# Binder substitutions at an exposed strand of acyl-CoA thioester hydrolase

This site on acyl-CoA thioester hydrolase poses a mixed chemical problem. An exposed strand offers polar backbone groups for hydrogen bonding, while aromatic, aliphatic and charged side chains lie around it. All structures and binding effects described here are computed, not measured.

Target sequence: MFEHATKIRVRYGETDQMGYMYYGNYAEFYEVGRVEMLRSLGLTYSGMEESGIKMPVLELHCKYLKPALYDEEITVNVIMDKMPGIRIHFRYELFNEKQELINTGETLLVFINMKTNRPCLPSQEFLDKLKPFFE

Starting minibinder, 75 residues: DEELTPEERAEIARLAAMAASADPEQSAYMIRLAGELAERLGDRMFVNVRVEDGVAVVTLVDRELSRQLREALRQ

The two are predicted to dock like this:
């Protein structure tokens, strides 16, 4: 199992007129979280795409327990329960400054070969960097 | 191959917030808004917004990518 936490402050433009973060912006927070998780291993989206592989979202599930508010600092905890194959799965747990669980989510992404536009495995480097956390 | 735009994400989030309110008049407006969003996205995206035990739950599936994956795995 691999986990990584990132802290993100909710900005004015990310909230509606009542000060509640738009539900769509939680998916953006998820993306920041998984990007930072991969970066902690020396892996980047830009590096993966330069090597010819992209990782689009296939499925997104969001559960909204409590609103995130303007100017709150949200802890985004990203969790991988298993090694990726052609698909990679992330779970998300979001906590407010009071350490209350305000949101949970899941994303299923698929690795796509950019030349063929077909599903593929991630690079061996990608797999090797993750392997220590799952064996 | 397209991901949701920020505008599309914002509209989905607005729909989810209104669904969580459980207001009957908002429900009618919500259904119309969901229909308009589904029409703009076509058959590409499955969008579901519901309330489970007082909690708003949103599910999005890229149906075109899902179809491509199923065909690839069948071979």
């Amino acid at each position: 199992m691999f986990e990584h936490a990132t802290k993100i402050r909710v900005r004015y433009g990310e909230t509606d007129q009542m000060g509640y973060m738009y539900y769509g912006n939680y998916a953006e927070f998820y993306e920041v979280g998984r990007v930072e998780m991969l970066r902690s291993l020396g892996l980047t989206y830009s590096g993966m795409e330069e090597s010819g592989i992209k990782m689009p979202v296939l499925e997104l599930h969001c559960k909204y327990l409590k609103p995130a508010l303007y100017d709150e600092e949200i802890t985004v905890n990203v969790i991988m329960d298993k090694m990726p194959g052609i698909r990679i799965h992330f779970r998300y747990e979001l906590f407010n400054e009071k350490q209350e669980l305000i949101n949970t989510g899941e994303t299923l992404l698929v690795f796509i070969n950019m030349k063929t536009n077909r599903p593929c495995l991630p690079s061996q480097e990608f797999l090797d960097k993750l392997k220590p956390f799952f064996e | 191959d397209e991901e949701l735009t920020p505008e599309e994400r914002a509209e989905i989030a607005r729909l989810a917030a209104m669904a969580a309110s459980a207001d009957p008049e908002q429900s009618a407006y919500m259904i119309r808004l969901a229909g308009e969003l589904a029409e703009r996205l076509g058959d590409r995206m499955f969008v579901n917004v519901r309330v489970e035990d007082g909690v708003a739950v949103v599910t999005l599936v890229d149906r075109e990518l899902s179809r491509q994956l199923r065909e690839a795995l069948r071979q």

Initially, binder strand 2 pairs with the target strand from Leu58 to Tyr64. Binder helix 1 lies against target Tyr23, and helix 3 covers a largely nonpolar patch that includes target Pro56, Leu58, Val110 and Pro119. Each round alters the incumbent, the best binder so far.

## The paired strand and the amino terminus

Round 1 changes aspartate 62 to glutamate in strand 2 and alanine 72 to lysine in helix 3. The variant is inferior by the score. In the incumbent, Asp62 makes a backbone hydrogen bond with target Leu58, and Ala72 rests on target Pro119. The variant cannot be placed reliably, so its contacts offer no explanation.

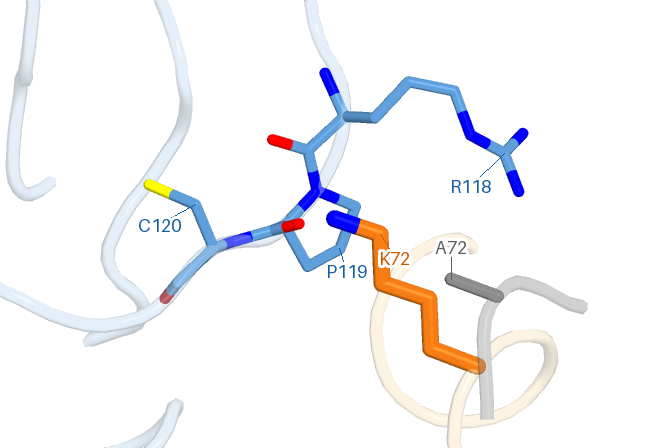
Alanine 72 to lysine is overlaid on the earlier pose, with the old side chain gray, the new one orange, and target Arg118, Pro119 and Cys120 blue. Each close-up shows one of several predicted models, with close polar atoms joined by dashes; the text goes by what most predictions agree on, which may be fewer bonds.

Round 2 converts aspartate 1 to methionine in the terminal loop, and the binder is predicted to bind more tightly. Aspartate has no lasting partner, whereas methionine reaches target Val57, Glu59 and Leu60, plausibly burying nonpolar surface with its flexible side chain. Met1 is carried forward.

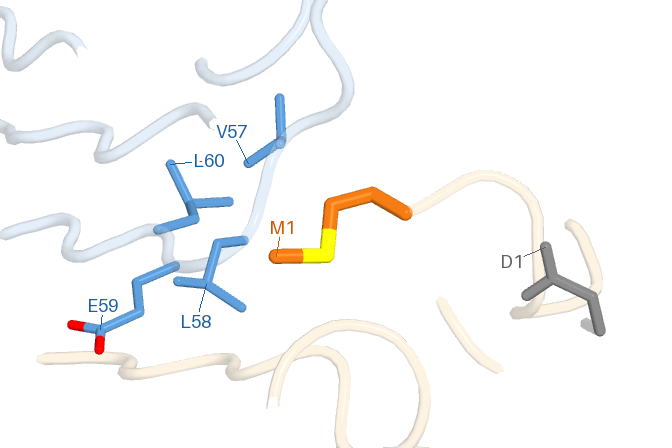
Aspartate 1 to methionine is shown in the new pose beside target Val57, Glu59 and Leu60.

Round 3 combines alanine 17 to glutamate in helix 1 with leucine 60 to proline in strand 2. By the model, binding is far less likely. The incumbent's Ala17 touches target Tyr23, and its Leu60 shares a backbone hydrogen bond and packing with target Leu60; the variant has no dependable placement. Proline lacks an amide hydrogen and probably disrupts strand pairing, although its effect is not isolated.

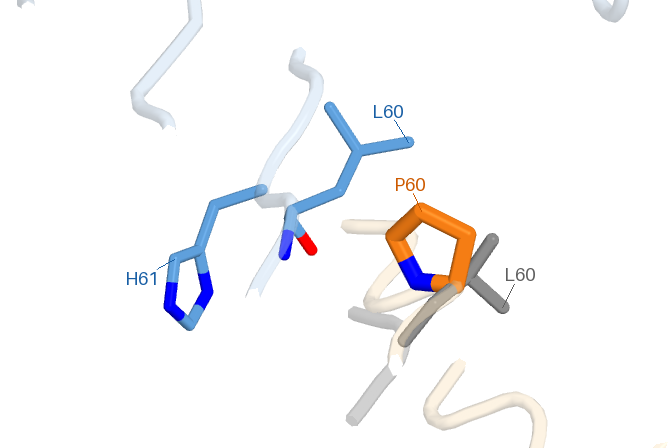
Leucine 60 to proline is overlaid on the earlier pose near target Leu60 and His61.

In round 4, glutamate 2 to proline in the terminal loop accompanies alanine 17 to lysine. The pair is superior by the score and is kept. Lys17 preserves the contact with target Tyr23 and adds a salt bridge to target Asp16, while position 2 shows no consistent contact in this comparison. Either charge pairing or a stiffer terminus could contribute.

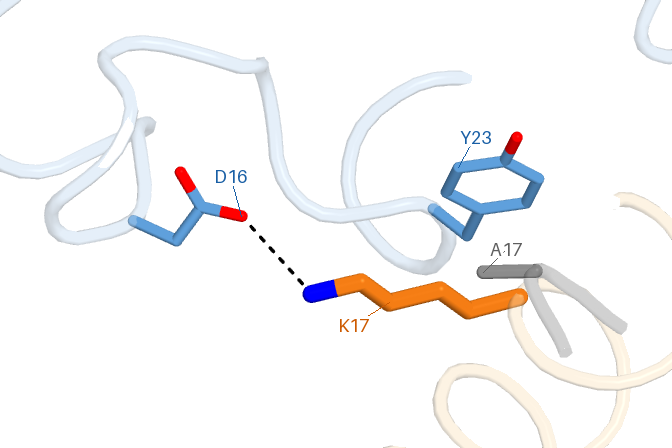
Alanine 17 to lysine appears with target Asp16 and Tyr23.

## Helix 3 and the neighbouring strand

Round 5 changes tyrosine 29 to glutamate in helix 2 and serine 66 to glutamate in helix 3. Predicted binding is tighter, and both join the incumbent. Position 29 has no regular target partner, position 66 only grazes target Leu58 before and after, and binder Asp62 loses its packing against that leucine. These contacts do not explain the gain.

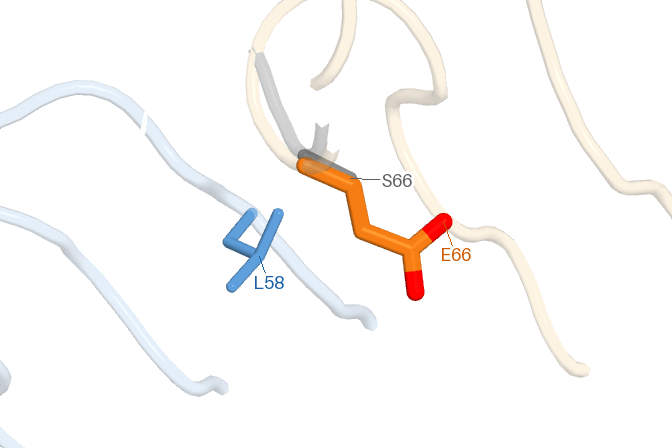
Serine 66 to glutamate is drawn beside target Leu58.

Round 6 pairs valine 58 to glutamine in strand 2 with leucine 65 to tryptophan in helix 3. The variant is predicted to bind far more weakly. Gln58 keeps the backbone bond to target Cys62 but trades packing against target Tyr64 for a hydrogen bond. Trp65 leaves target Leu58 and Val110 for Lys54 and Asn117, suggesting that its ring does not fit where leucine sits. Either change could be costly.

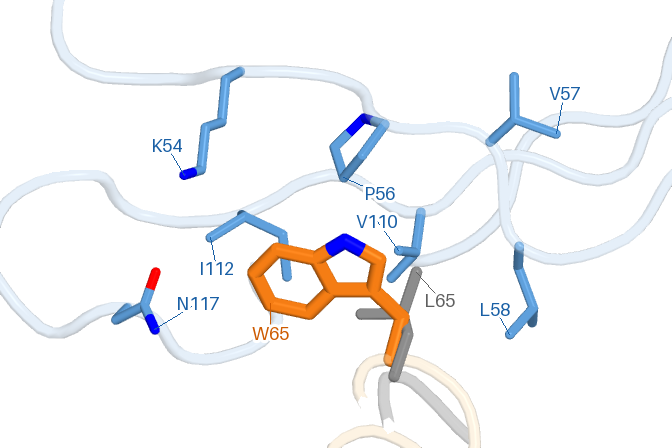
Leucine 65 to tryptophan is shown among target Lys54, Pro56, Leu58, Val110, Ile112 and Asn117.

Round 7 shortens leucine 69 to valine in helix 3, leaving the score about level and the incumbent in place. Valine retains target Val110 and Pro119 but no longer reaches Arg87. Binder Leu65 also loses target Ile112, while binder Ala72 gains a backbone hydrogen bond to target Arg118, so the changes may offset one another.

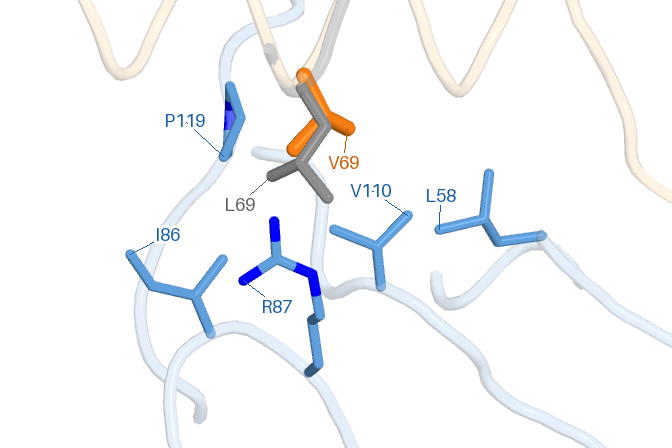
Leucine 69 to valine appears near target Arg87, Val110 and Pro119.

With leucine 65 to methionine in round 8, predicted binding is essentially unchanged. Methionine keeps target Pro56, Leu58 and Val110 and exchanges Ile112 for Val57. A flexible nonpolar chain of similar size seems acceptable here, but the incumbent keeps leucine.

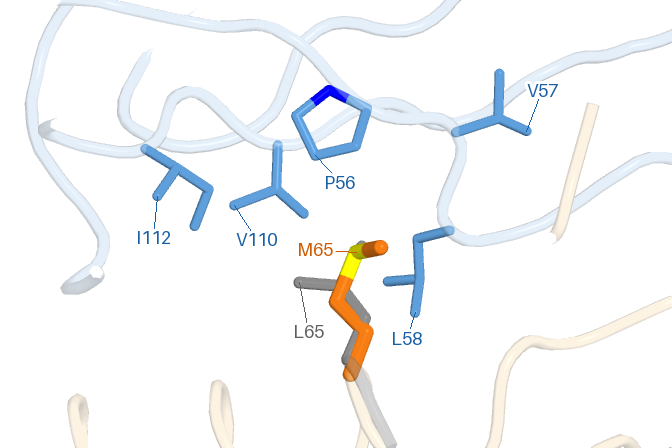
Leucine 65 to methionine is drawn with target Pro56, Val57, Leu58, Val110 and Ile112.

Round 9 changes leucine 37 to alanine in helix 2 and valine 61 to isoleucine in strand 2. The result is inferior by the score. Neither residue at 37 engages the target steadily, and both at 61 lie against target Glu59. The contacts leave the loss unexplained, though a smaller residue at 37 might loosen the binder's own fold.

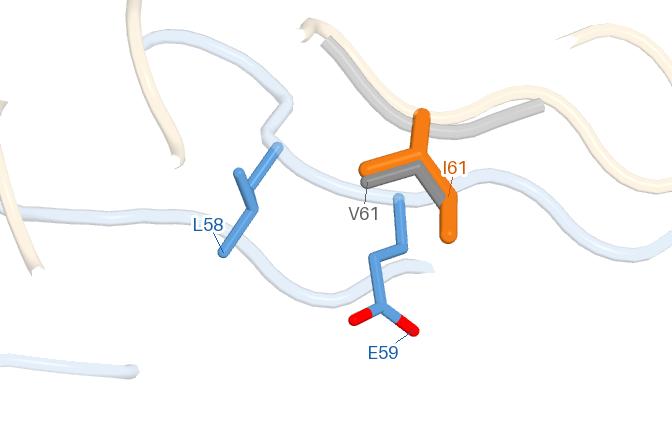
Valine 61 to isoleucine is shown beside target Leu58 and Glu59.

## Helix 1 and the rest of the binding face

Round 10 couples lysine 17 to arginine with leucine 60 to proline, and the model finds binding much less likely. No reliable complex emerges in which to follow the salt bridge or strand pairing. Since arginine preserves the positive charge, the proline shared with round 3 is the likelier cause.

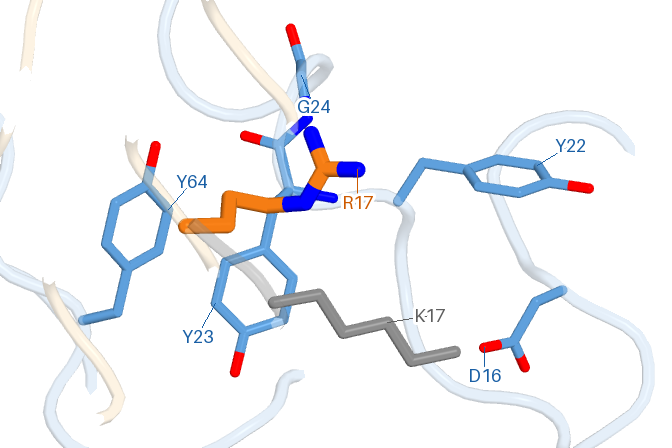
Lysine 17 to arginine is overlaid on the earlier pose near target Asp16 and Tyr23.

Round 11 introduces lysine 17 to glutamate and leucine 69 to valine. The variant scores about the same and is not adopted. Glu17 loses the salt bridge to target Asp16 but still lies against target Tyr23 and hydrogen bonds to its backbone; Val69 again gives up target Arg87. Because the valine alone is neutral, the salt bridge appears dispensable.

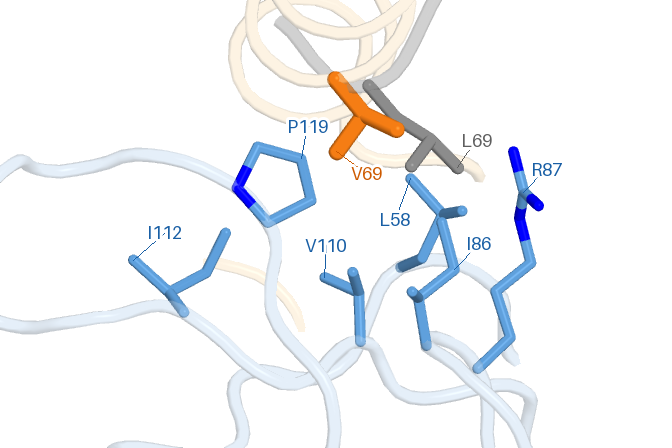
Leucine 69 to valine is drawn among target Leu58, Arg87, Val110 and Pro119.

Round 12 enlarges alanine 16 to valine in helix 1 and valine 57 to isoleucine in strand 2. Binding is about equally likely by the model, so the incumbent stands. The added carbons find no new partners: position 16 still meets target Tyr23 and Tyr64, and position 57 target Lys63.

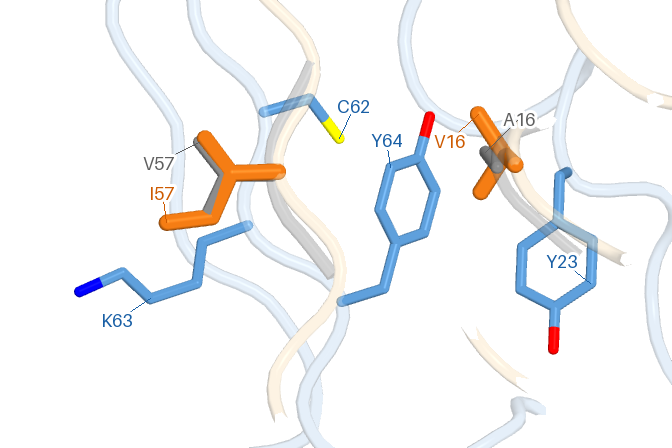
Alanine 16 to valine and valine 57 to isoleucine appear with target Tyr23, Lys63 and Tyr64.

In round 13, lysine 17 to methionine comes with leucine 65 to phenylalanine. Predicted binding is far weaker. Met17 keeps target Tyr23 without the salt bridge, and Phe65 adds target Val57 to leucine's partners. Elsewhere, binder Ala20 and Ala56 lose packing against target Tyr23 and Tyr64, respectively. The rigid ring may shift the binder, echoing round 6, but it is not tested alone.

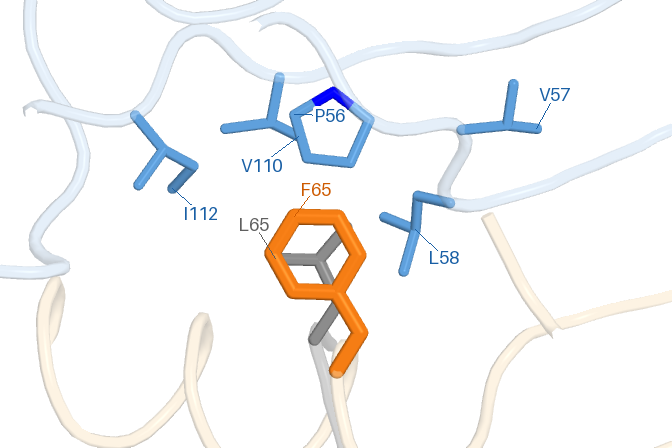
Leucine 65 to phenylalanine is shown with target Pro56, Val57, Leu58, Val110 and Ile112.

Round 14 changes valine 57 to leucine and alanine 72 to leucine, giving a design inferior by the score. The two positions keep their respective partners, target Lys63 and Pro119, but binder Gln68 loses its hydrogen bond to the backbone of target Asn117. Leucine's lower strand preference at 57 or its bulk at 72 could be responsible.

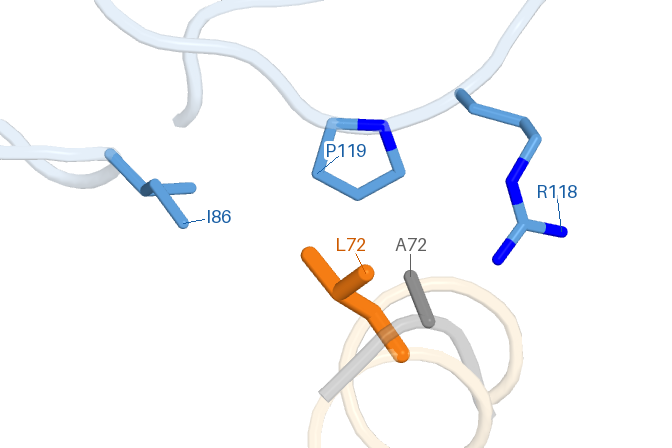
Alanine 72 to leucine appears beside target Ile86, Arg118 and Pro119.

Round 15 combines glutamate 3 to asparagine in the terminal loop with alanine 16 to valine. This variant is predicted to bind more tightly and becomes the incumbent. Position 3 has no persistent contact either way, Val16 stays against target Tyr23 and Tyr64, and binder Asp62 regains packing with target Leu58. Valine may fit the rings more snugly, but the level result of round 12 cautions against crediting it alone.

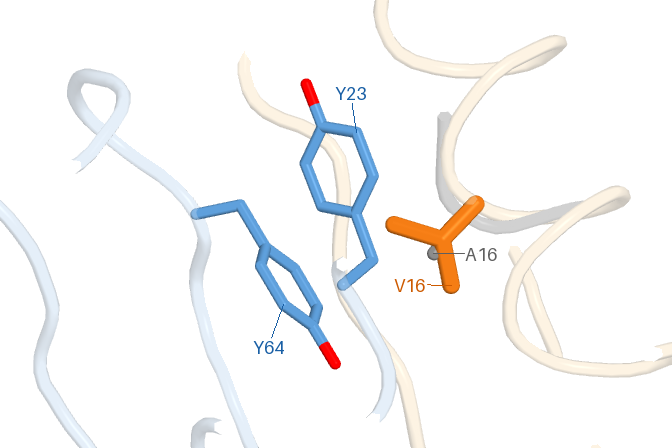
Alanine 16 to valine is drawn with target Tyr23 and Tyr64.

Round 16 changes lysine 17 to tryptophan and, in strand 2, alanine 56 to phenylalanine. The score rates it far inferior. Trp17 leaves target Tyr23 and merely brushes Tyr20 and Tyr22, while binder Ala13 also loses Tyr23. Phe56 keeps the backbone bond to target Tyr64 but not the packing. One or both rings may be too large.

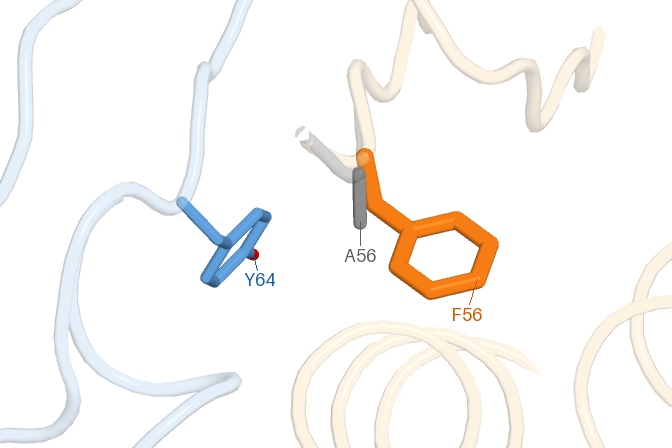
Alanine 56 to phenylalanine is shown beside target Tyr64.

Round 17 pairs valine 16 to glutamate with valine 61 to isoleucine, making binding less likely by the model. Glu16 leaves target Tyr23 and Tyr64 for Gly24, while Ile61 stays on target Glu59. A carboxylate probably suits the aromatic surface poorly, although the isoleucine, also present in round 9, may contribute.

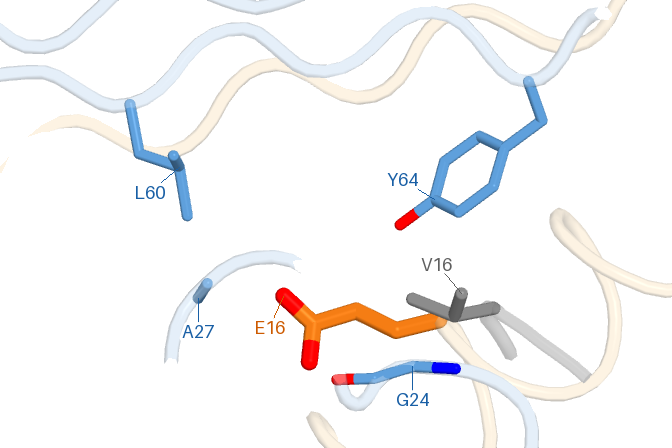
Valine 16 to glutamate is shown in the new pose near target Gly24, Ala27, Leu60 and Tyr64.

Round 18 converts leucine 65 to arginine and leucine 69 to lysine. The variant is predicted to bind much more weakly. The two leucines cover a patch including target Leu58, Val110 and Pro119, whereas the charged version finds no trustworthy placement. Burying positive charges there, near target Arg87, is probably unfavorable.

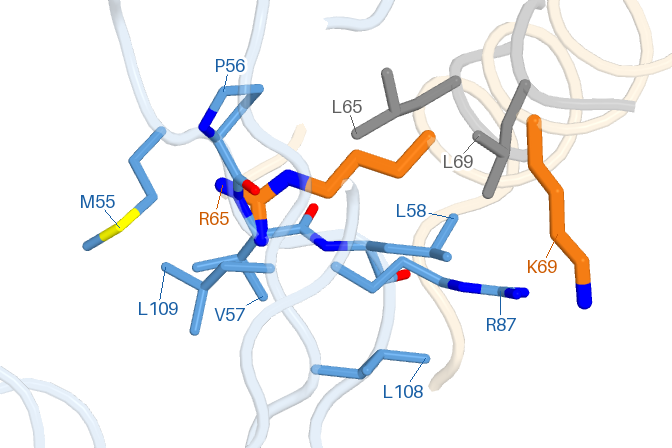
Leucine 65 to arginine and leucine 69 to lysine are overlaid on the earlier pose near target Pro56, Leu58 and Arg87.

## The whole interface

The best design comes from round 15 and is far superior to the start by the score. It carries Met1, Pro2, Asn3, Val16, Lys17, Glu29 and Glu66. In its confidently predicted complex, Met1 lies against target Ala27, and Lys17 touches target Tyr23 without the earlier salt bridge.

Final sequence: MPNLTPEERAEIARLVKMAASADPEQSAEMIRLAGELAERLGDRMFVNVRVEDGVAVVTLVDRELERQLREALRQ

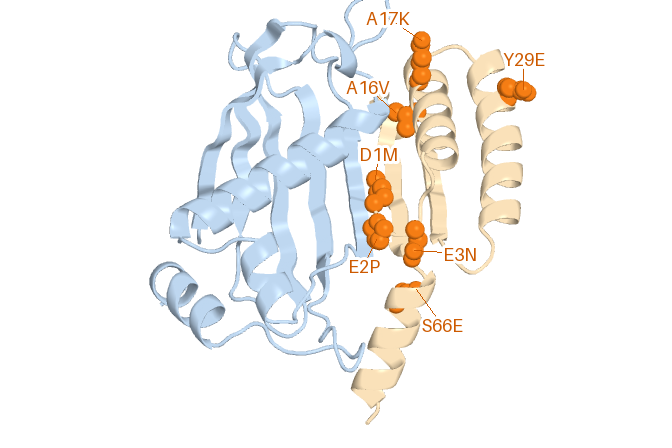
The final complex shows the target in pale blue, the binder in pale orange, and side chains that differ from the start as orange spheres.

The predictions favor an unbroken binder strand whose positions 56, 58, 60 and 62 make backbone hydrogen bonds with target Tyr64, Cys62, Leu60 and Leu58, respectively. Alanine, valine and leucine supply nonpolar packing at the first three. In helix 3, they favor leucine or methionine at 65, leucine or valine at 69, and alanine at 72. In helix 1, alanine or valine suits 16, and 17 accepts either charge while it stays against target Tyr23. Methionine at position 1 is the only gain shown in isolation.

The predictions disfavor binders with proline at 60, aromatic rings at 17, 56 or 65, glutamate at 16, positive charges at 65 and 69, or larger residues at 61 and 72. Each of these cautions is inferred from paired substitutions.